# Side-chain swaps in an antibody Fv against a betaproteobacterial transposase

The target is a transposase from Betaproteobacteria, or possibly one domain of it: MDKEDARQQSLEQLHERRKQVVRLHKSDLGIIQIVELSGLSYPTVRNTIKLFEAGGWPAIKPAARGHQHGEG

The starting Fv, with heavy (H:) and light (L:) chains each numbered sequentially, is: VH: QVQLVQSGGEVKKPGASVKVSCKASGYTSTRYVLSWVRQAPGQGLEWMGWIILKTGGTNYEQKFQGRVTMTTDTSTGTAYMELRSLTSDDTAVYYCARLQFTGSSYYDLIGMGVWGQGTTVTVSS VL: DIQLTQSPDSLAVSLGERATINCKSSQSVLDSYNGIYDLAWYQQKPGQPPKLLIYWASTRQSGVPDRFSGSGSGTDFTLTISSLQAEDVAVYYCQQVYDPPFTFGGGTKVDIK

The two are predicted to dock like this:
Amino acid sequence: MDKEDARQQSLEQLHERRKQVVRLHKSDLGIIQIVELSGLSYPTVRNTIKLFEAGGWPAIKPAARGHQHGEG
Amino acid sequence: QVQLVQSGGEVKKPGASVKVSCKASGYTSTRYVLSWVRQAPGQGLEWMGWIILKTGGTNYEQKFQGRVTMTTDTSTGTAYMELRSLTSDDTAVYYCARLQFTGSSYYDLIGMGVWGQGTTVTVSS
Amino acid sequence: DIQLTQSPDSLAVSLGERATINCKSSQSVLDSYNGIYDLAWYQQKPGQPPKLLIYWASTRQSGVPDRFSGSGSGTDFTLTISSLQAEDVAVYYCQQVYDPPFTFGGGTKVDIK
């Protein structure tokens, strides 16, 4: 129940949703449909796809807040 | 080039509903997304929401949540916007407009490049 | 939600002179991946739908005359008409297409002085 455990679960949940974005992208879906299906914001979906195209699966792992420009 | 053709103008009483159609010529894929935008007389443009033509998936601006329903008929390429519980503040021209994308995967949104001709809705008490 | 504030509300400019229209966003519209601003400009003449002029803050849509240019950085954006023509009398709107709702500025009416 502490903040650190909840934050870690949130980061893992975001990472899993970003992986789903990439799977949907690989299925050639339009970006607005990916936004609808993923529940993520349009900038998050767009940036996730661009990060993946630049650096593959490792690039879409979210970082801790305060030092990165990961969107959520 | 895609054309968007809207239904004709309507006069309504307060409390009624209106349903505007927007027919998209030129079939396309899941990337075909229409926005609805309205403009009250002498006023600016107000974004109402989008609809994905193929799936019917929607996103509504909060102001219209609960009063608006956007739908599609994929067999005809037609989108519909229904606004309920009309008041005189809903008097406006209602536009459909296509979200335009570019880039290698067509993921780069640039704006609304194709607009319908507009549908005037007048709500008079 | 991202609010866009346009200034001025209206301006009158002599034929052939420069018209300058400003748009300020309440928060960033920058695509952090490629450094492109998700900001568009539209022209609307009476009785007509809006027409897309500029996207990504500075890229002209096909068929738009070179007298129209867009610029900006941060949250401050400008549409410039370098030599106003009679057919440029219209209302101009900025719009952000970064994060829904895809809000518009309040508009700037441009007239011949």
């Amino acid at each position: 129940m502490d903040k650190e455990d909840a934050r870690q679960q949130s980061l893992e949940q975001l990472h899993e949703r970003r992986k789903q974005v990439v799977r949907l992208h690989k299925s050639d879906l339009g970006i607005i449909q990916i936004v609808e299906l993923s529940g993520l914001s349009y900038p998050t979906v767009r940036n996730t796809i661009k990060l993946f195209e630049a650096g593959g699966w490792p690039a879409i792992k979210p970082a801790a807040r305060g030092h990165q420009h990961g969107e959520g | 080039q895609v054309q968007l053709v809207q239904s004709g103008g309507e006069v309504k009483k307060p409390g009624a509903s209106v349903k505007v159609s927007c027919k998209a010529s030129g079939y396309t894929s899941t990337r075909y997304v229409l926005s609805w935008v309205r403009q009250a007389p002498g006023q600016g443009l107000e974004w109402m929401g989008w609809i994905i033509l193929k799936t019917g998936g929607t996103n509504y601006e909060q102001k219209f949540q609960g009063r608006v329903t956007m739908t599609t008929d994929t067999s005809t390429g037609t989108a519909y916007m229904e606004l309920r519980s009309l008041t005189s503040d809903d008097t406006a021209v209602y536009y459909c407009a296509r979200l335009q994308f570019t880039g290698s995967s067509y993921y780069d949104l640039i704006g609304m490049g194709v607009w319908g001709q507009g549908t005037t809705v007048t709500v008079s008490s | 939600d991202i609010q866009l504030t346009q200034s001025p509300d209206s301006l009158a400019v002599s034929l052939g002179e420069r018209a300058t229209i400003n748009c300020k966003s309440s928060q960033s519209v920058l695509d952090s991946y490629n450094g492109i601003y998700d900001l568009a400009w539209y022209q609307q003449k009476p009785g007509q739908p809006p027409k897309l002029l500029i996207y990504w803050a500075s890229t002209r849509q096909s068929g738009v005359p070179d007298r129209f240019s867009g610029s900006g950085s941060g949250t401050d954006f400008t549409l410039t008409i370098s030599s106003l023509q009679a057919e440029d009398v219209a209302v101009y709107y900025c719009q952000q297409v970064y994060d829904p709702p895809f809000t518009f500025g309040g508009g700037t009416k441009v007239d011949i002085k």

All structures and changes in binding described here are computational predictions, untested by experiment.

## Variant 1

The swaps H:G57K and L:D99S together are predicted to diminish binding. In the starting design, H:G57 in CDR-H2 grazes target E36, and L:D99 in CDR-L3 packs against target P43. Lysine might complement E36, but the variant cannot be placed reliably, leaving the cause unresolved.

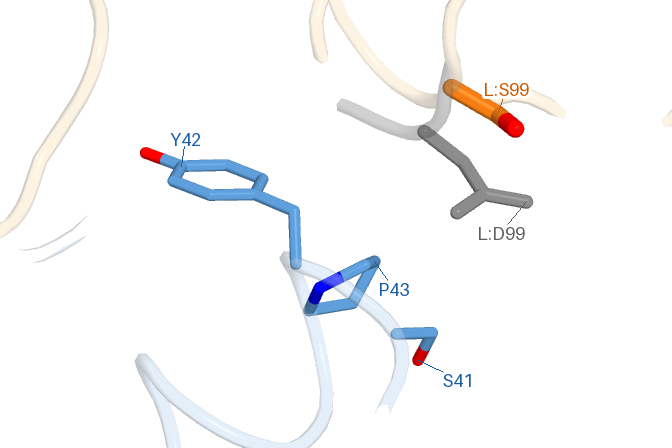
L:D99S beside target S41, Y42 and P43, with the old side chain gray, the new one orange and target residues blue. Only one of the repeated predictions is pictured each time, with dashes for its possible hydrogen bonds; some don't hold up in repeat predictions, and the text doesn't count them.

## Variant 2

Combining H:T30I with H:T58R is predicted to be harmless, with no gain. In CDR-H1, isoleucine keeps threonine's packing on target Q33 but loses its hydrogen bonds to Q33 and the G30 backbone. H:R58 finds no steady partner, whereas threonine brushed E36. Elsewhere, L:P100 meets target Y42 and L:Y98 leaves P43. The lost hydrogen bonds seem dispensable here, and the starting Fv remains the working design.

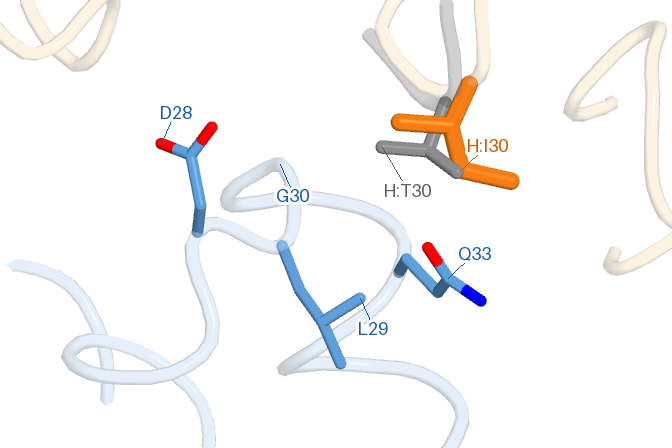
H:T30I near target G30 and Q33.

## Variant 3

With H:F101W and L:Y98M, the modelled interface deteriorates. H:F101 in CDR-H3 originally covers target I31 and I32, while L:Y98 rests on P43. Tryptophan adds bulk and methionine removes a flat ring, so either could spoil a nonpolar fit, although no trustworthy pose shows which.

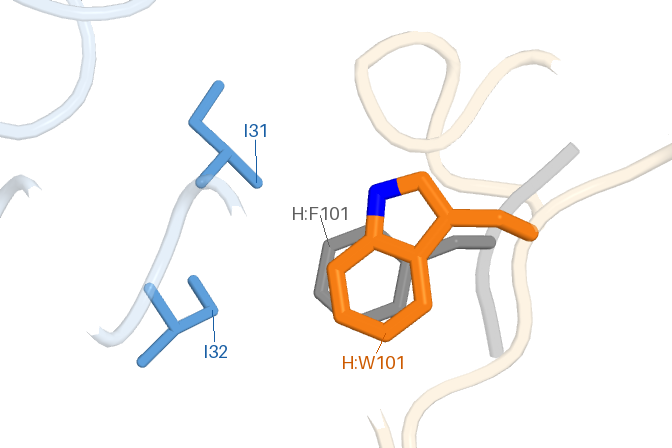
H:F101W beside target I31 and I32.

## Variant 4

The set H:T30I, H:F101I, H:S105T and L:S32N is disfavored by the calculation. It alters the threonine bonded to target G30 and Q33, the ring on I31 and I32, and two serines with little or no target contact. The new arrangement is uncertain. Since H:T30I was tolerated earlier, suspicion leans toward the other swaps or their combination.

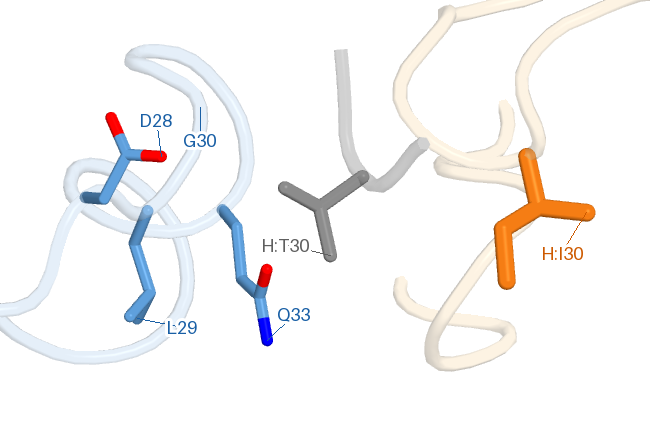
H:T30I near target G30 and Q33, with the variant laid onto the earlier design's pose.

## Variant 5

Together, H:R31K, H:T58I, H:L99Q and H:Y107F are predicted to be harmful. H:R31 forms a salt bridge with target D28, while H:T58 and H:L99 lie marginally against E36 and I32. H:Y107 in CDR-H3 packs among target H25, G30, I31 and I49, hydrogen-bonding to H25 and the L29 backbone. Phenylalanine's missing hydroxyl is one possible cause, but no dependable pose emerges.

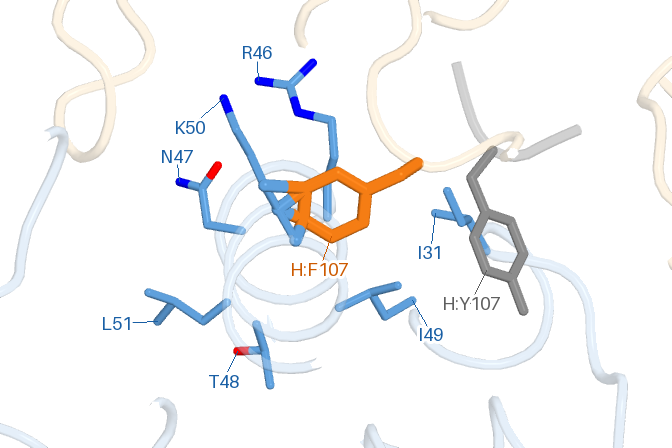
H:Y107F with target residues including I31, I49 and K50.

## Variant 6

The pair H:T55V and H:Y106D is predicted to boost binding. In CDR-H2, threonine only skims target Q33 and E36, whereas valine, similarly shaped but nonpolar, packs on Q33. In CDR-H3, a tyrosine without a steady partner becomes an aspartate that lightly touches target I31. Better packing on Q33 plausibly contributes, though neither swap is tested alone. Both enter the working design.

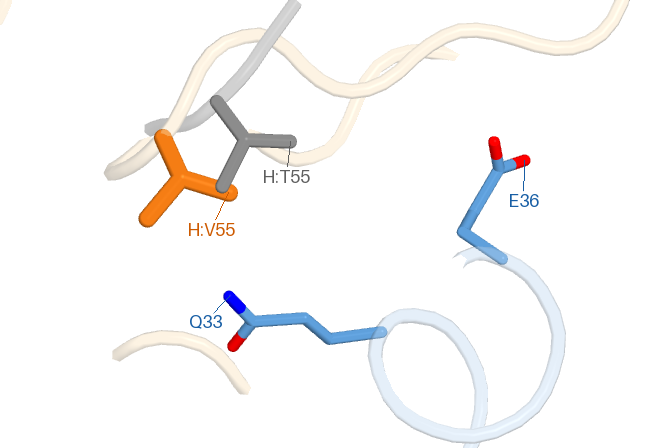
H:T55V beside target Q33 and E36.

## Variant 7

The calculation disfavors L:Y33L with L:Y98D. In CDR-L1, L:Y33 lies on target K50 and L51; leucine keeps L51 but trades K50 for N47. In CDR-L3, aspartate only grazes target Y42 and P43, giving up tyrosine's packing on the proline. A short, charged side chain is probably a poor cover for that nonpolar ring.

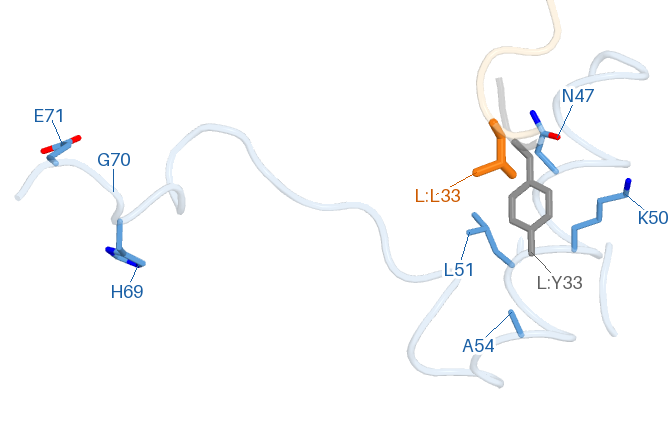
L:Y33L near target N47, K50 and L51.

## Variant 8

The modelled interface deteriorates sharply with H:T30Y, H:S105Y, L:Y33Q and L:Y98A. Bulky rings replace small heavy-chain residues near target G30 and near H25 and E53, while the light chain loses the rings covering K50, L51 and P43. Crowding and lost packing are both plausible, but the complex is too uncertain to distinguish them.

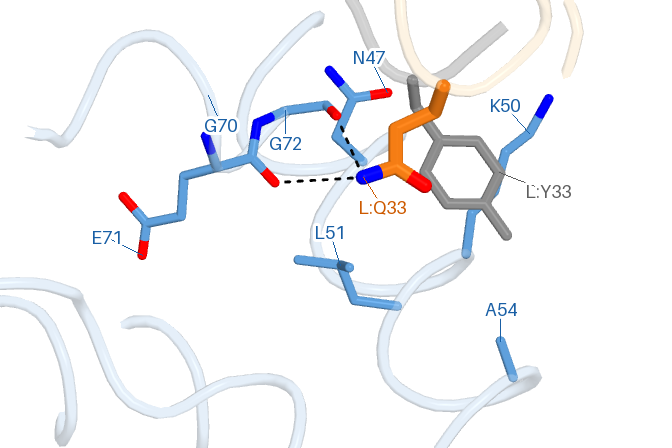
L:Y33Q near target N47, K50 and L51.

## Variant 9

The swaps H:F101S, L:L30H, L:Y33H and L:G35S leave predicted binding essentially unchanged and are not retained. Serine abandons target I31 and I32, although H:L109 now packs on I32. L:H33 exchanges packing on K50 and L51 for packing and a hydrogen bond with N47. L:H30 and L:S35, like their predecessors, lack steady contacts, and L:D31 and L:N34 lose packing on R46 and K50, respectively. Gains may offset losses.

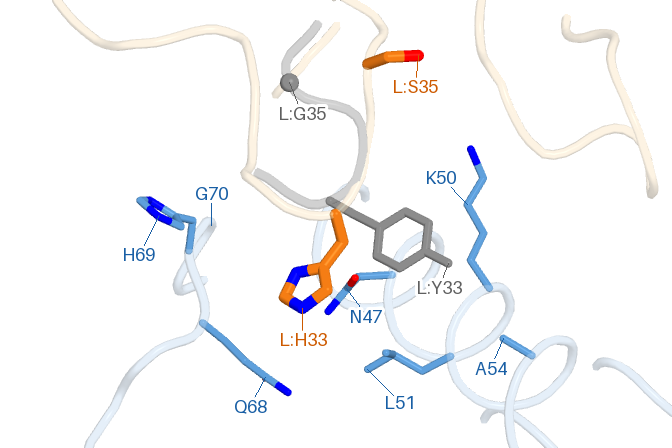
L:Y33H and L:G35S with target residues including N47, K50 and L51.

## Variant 10

Pairing L:L30V with L:Y33R is predicted to be harmful. Neither residue at L:30 engages the target steadily. L:R33 keeps target L51 but loses K50, as does neighboring L:N34. A positive charge probably sits poorly so near that lysine.

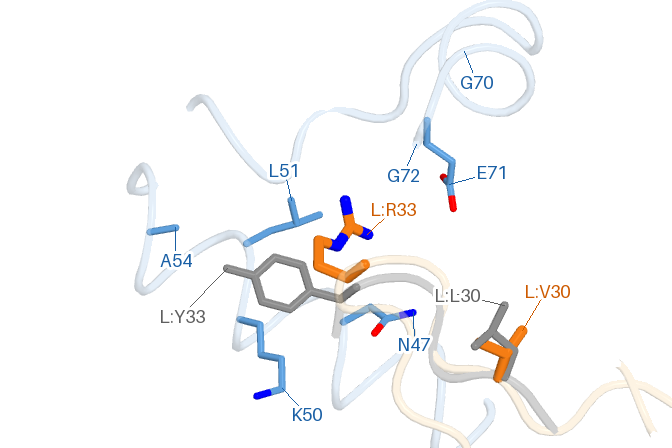
L:Y33R and L:L30V with target residues including K50 and L51.

## Variant 11

H:R31N and H:W50I are predicted to diminish binding greatly. Asparagine cannot reproduce arginine's salt bridge with target D28. In the working design, H:W50 in CDR-H2 packs on target I32 and E36 and hydrogen-bonds to E36, a bond isoleucine's side chain cannot make. Either loss could matter, and the variant has no reliable placement.

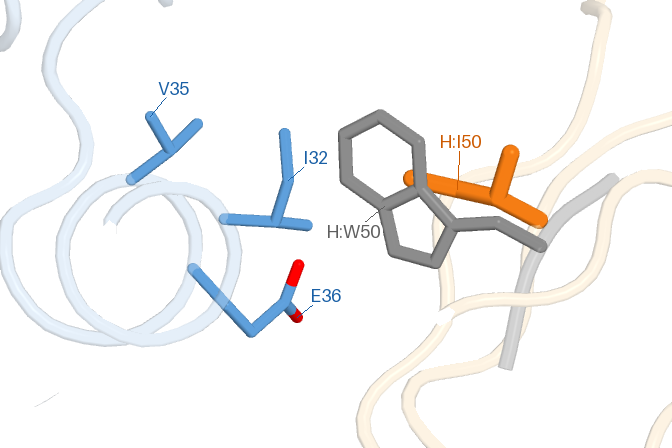
H:W50I beside target I32, V35 and E36.

## Variant 12

The calculation strongly disfavors H:N59D, H:S105T, H:Y107F and L:L30F together. H:N59 borders target E36, where aspartate risks repulsion; H:S105 skims H25 and E53; and L:L30 has no steady partner. Phenylalanine again removes the H:Y107 hydroxyl near H25 and L29. This recurrence suggests that the hydroxyl is useful, but the other swaps and an unresolved pose prevent attribution.

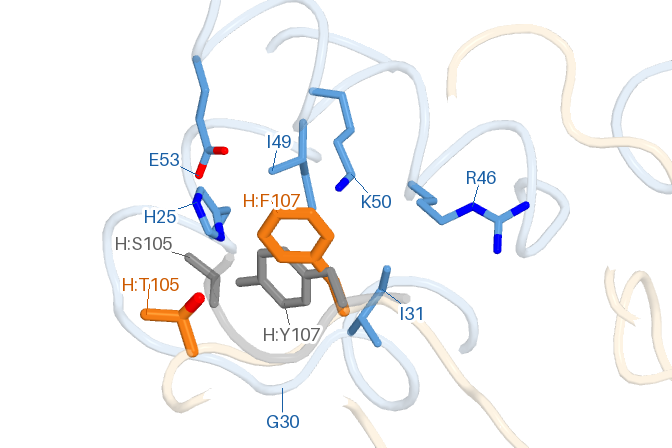
H:Y107F and H:S105T with target residues including H25, I31 and I49.

## Variant 13

A large loss of binding is predicted for H:T30S with H:D108A. Serine retains a hydroxyl that could preserve threonine's bond to the target G30 backbone, whereas alanine removes the CDR-H3 salt bridge to K50. No credible pose is obtained, but the earlier tolerance of H:T30I makes the lost charge the likelier cause.

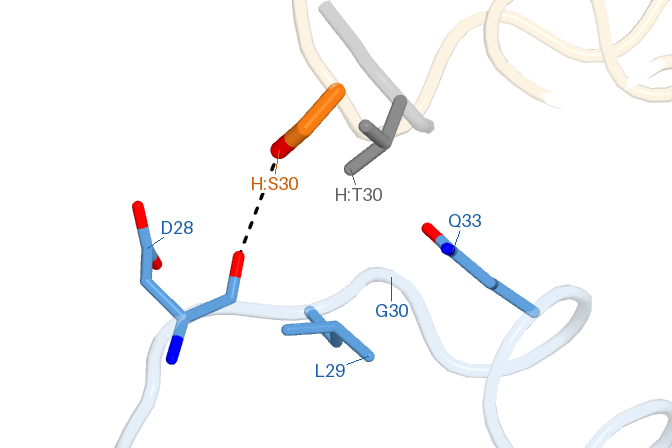
H:T30S near target D28, G30 and Q33.

## Variant 14

With H:F101V and L:L30K, the modelled interface deteriorates. Valine only brushes target I31, where phenylalanine covered I31 and I32, and L:K30 remains unengaged. H:L109 gains I32, H:R31 gains G30 and L:S32 hydrogen-bonds to N47, while L:N34 loses K50. Because serine at H:101 was tolerated in variant 9, the lost ring alone does not explain the outcome.

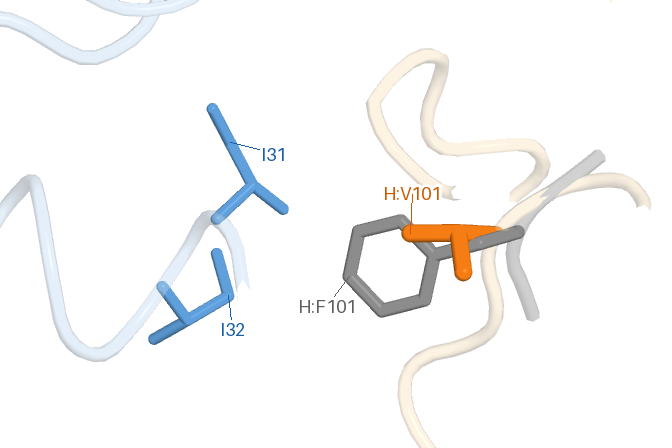
H:F101V beside target I31 and I32.

## Variant 15

H:R31K with L:Y33I is predicted to be helpful. Lysine preserves the salt bridge to target D28 and adds packing on D28 and G30. Isoleucine keeps tyrosine's contacts with K50 and L51 and also reaches N47, which suggests a better fit along this helix. H:Y107 trades I31 for E53, while L:D31 gains packing on K50 and L:Y98 on R46. Both swaps join the working design, their separate contributions unknown.

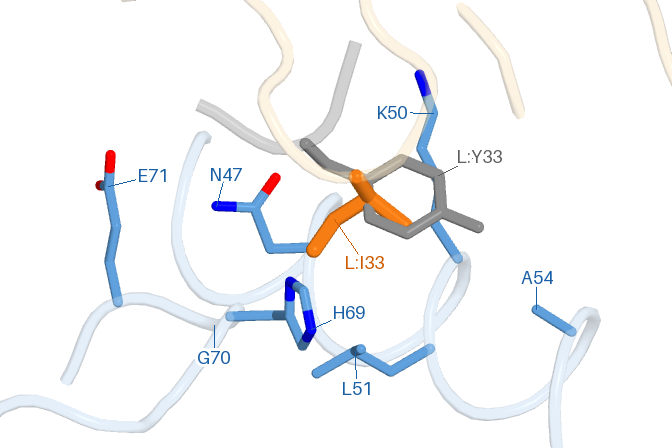
L:Y33I near target N47, K50 and L51.

## Variant 16

The set H:Y32L, H:G57S, L:N34D and L:G35Q is favored by the calculation. In CDR-L1, asparagine only grazed target K50, whereas aspartate packs against it and forms a salt bridge, a plausible source of the gain. H:S57 lightly touches E36, and H:32 and L:35 remain without steady partners. H:K31 adds a hydrogen bond to the D28 backbone. H:T30 loses G30 and Q33, and H:D106 packs on G30 but approaches the like-charged D28. All four swaps are carried forward.

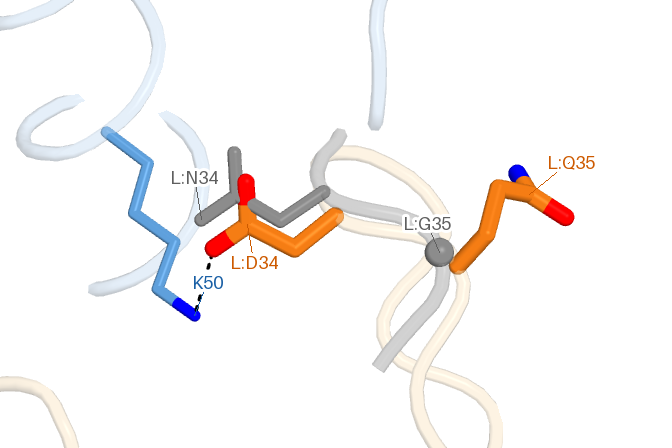
L:N34D and L:G35Q with target K50.

## The final design and the target's preferences

Variant 16, which also carries the swaps of variants 6 and 15, is the best design overall. It is predicted to bind far better than the start, with moderate confidence in its modelled interface.

Its sequence is: VH: QVQLVQSGGEVKKPGASVKVSCKASGYTSTKLVLSWVRQAPGQGLEWMGWIILKVGSTNYEQKFQGRVTMTTDTSTGTAYMELRSLTSDDTAVYYCARLQFTGSSDYDLIGMGVWGQGTTVTVSS VL: DIQLTQSPDSLAVSLGERATINCKSSQSVLDSIDQIYDLAWYQQKPGQPPKLLIYWASTRQSGVPDRFSGSGSGTDFTLTISSLQAEDVAVYYCQQVYDPPFTFGGGTKVDIK

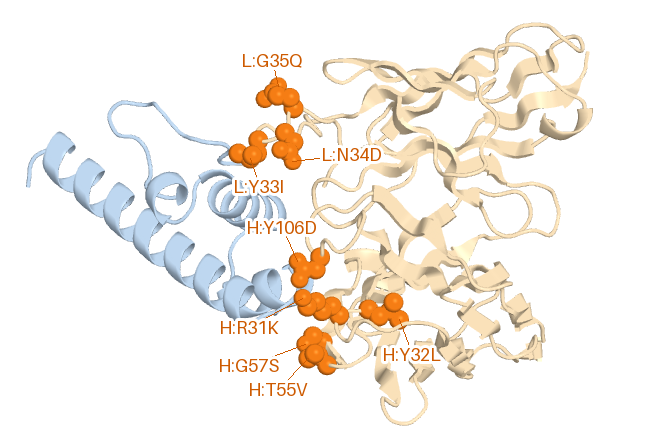
The whole final complex, with the target pale blue, the binder pale orange and side chains that differ from the start as orange spheres.

The predictions favor acidic side chains around target R46 and K50. L:D31 bridges both, L:D38 pairs with R46, and L:D34 and H:D108 pair with K50. Target D28 instead suits a positive partner at H:31, lysine in the final design.

The favored packing is largely nonpolar. H:V33, H:W50, H:I52 and H:L99 surround target I32, with H:W50 also hydrogen-bonding to E36. H:F101 covers I31, H:V55 meets Q33, and L:I33 lies across N47, K50 and L51. H:Y107 spans H25, I31, I49, K50 and E53, although its earlier hydrogen bonds are absent from the final model. L:Y98, L:D99, L:P100 and L:F102 cover the Y42 and P43 patch. The hydrogen bonds of H:T30 appear expendable.

The calculations argue against neutralizing H:31 or H:D108, placing arginine at L:33 beside K50, or replacing the aromatic residues H:W50, H:Y107 and L:Y98. Because every variant combines swaps, these preferences remain inferences about individual positions.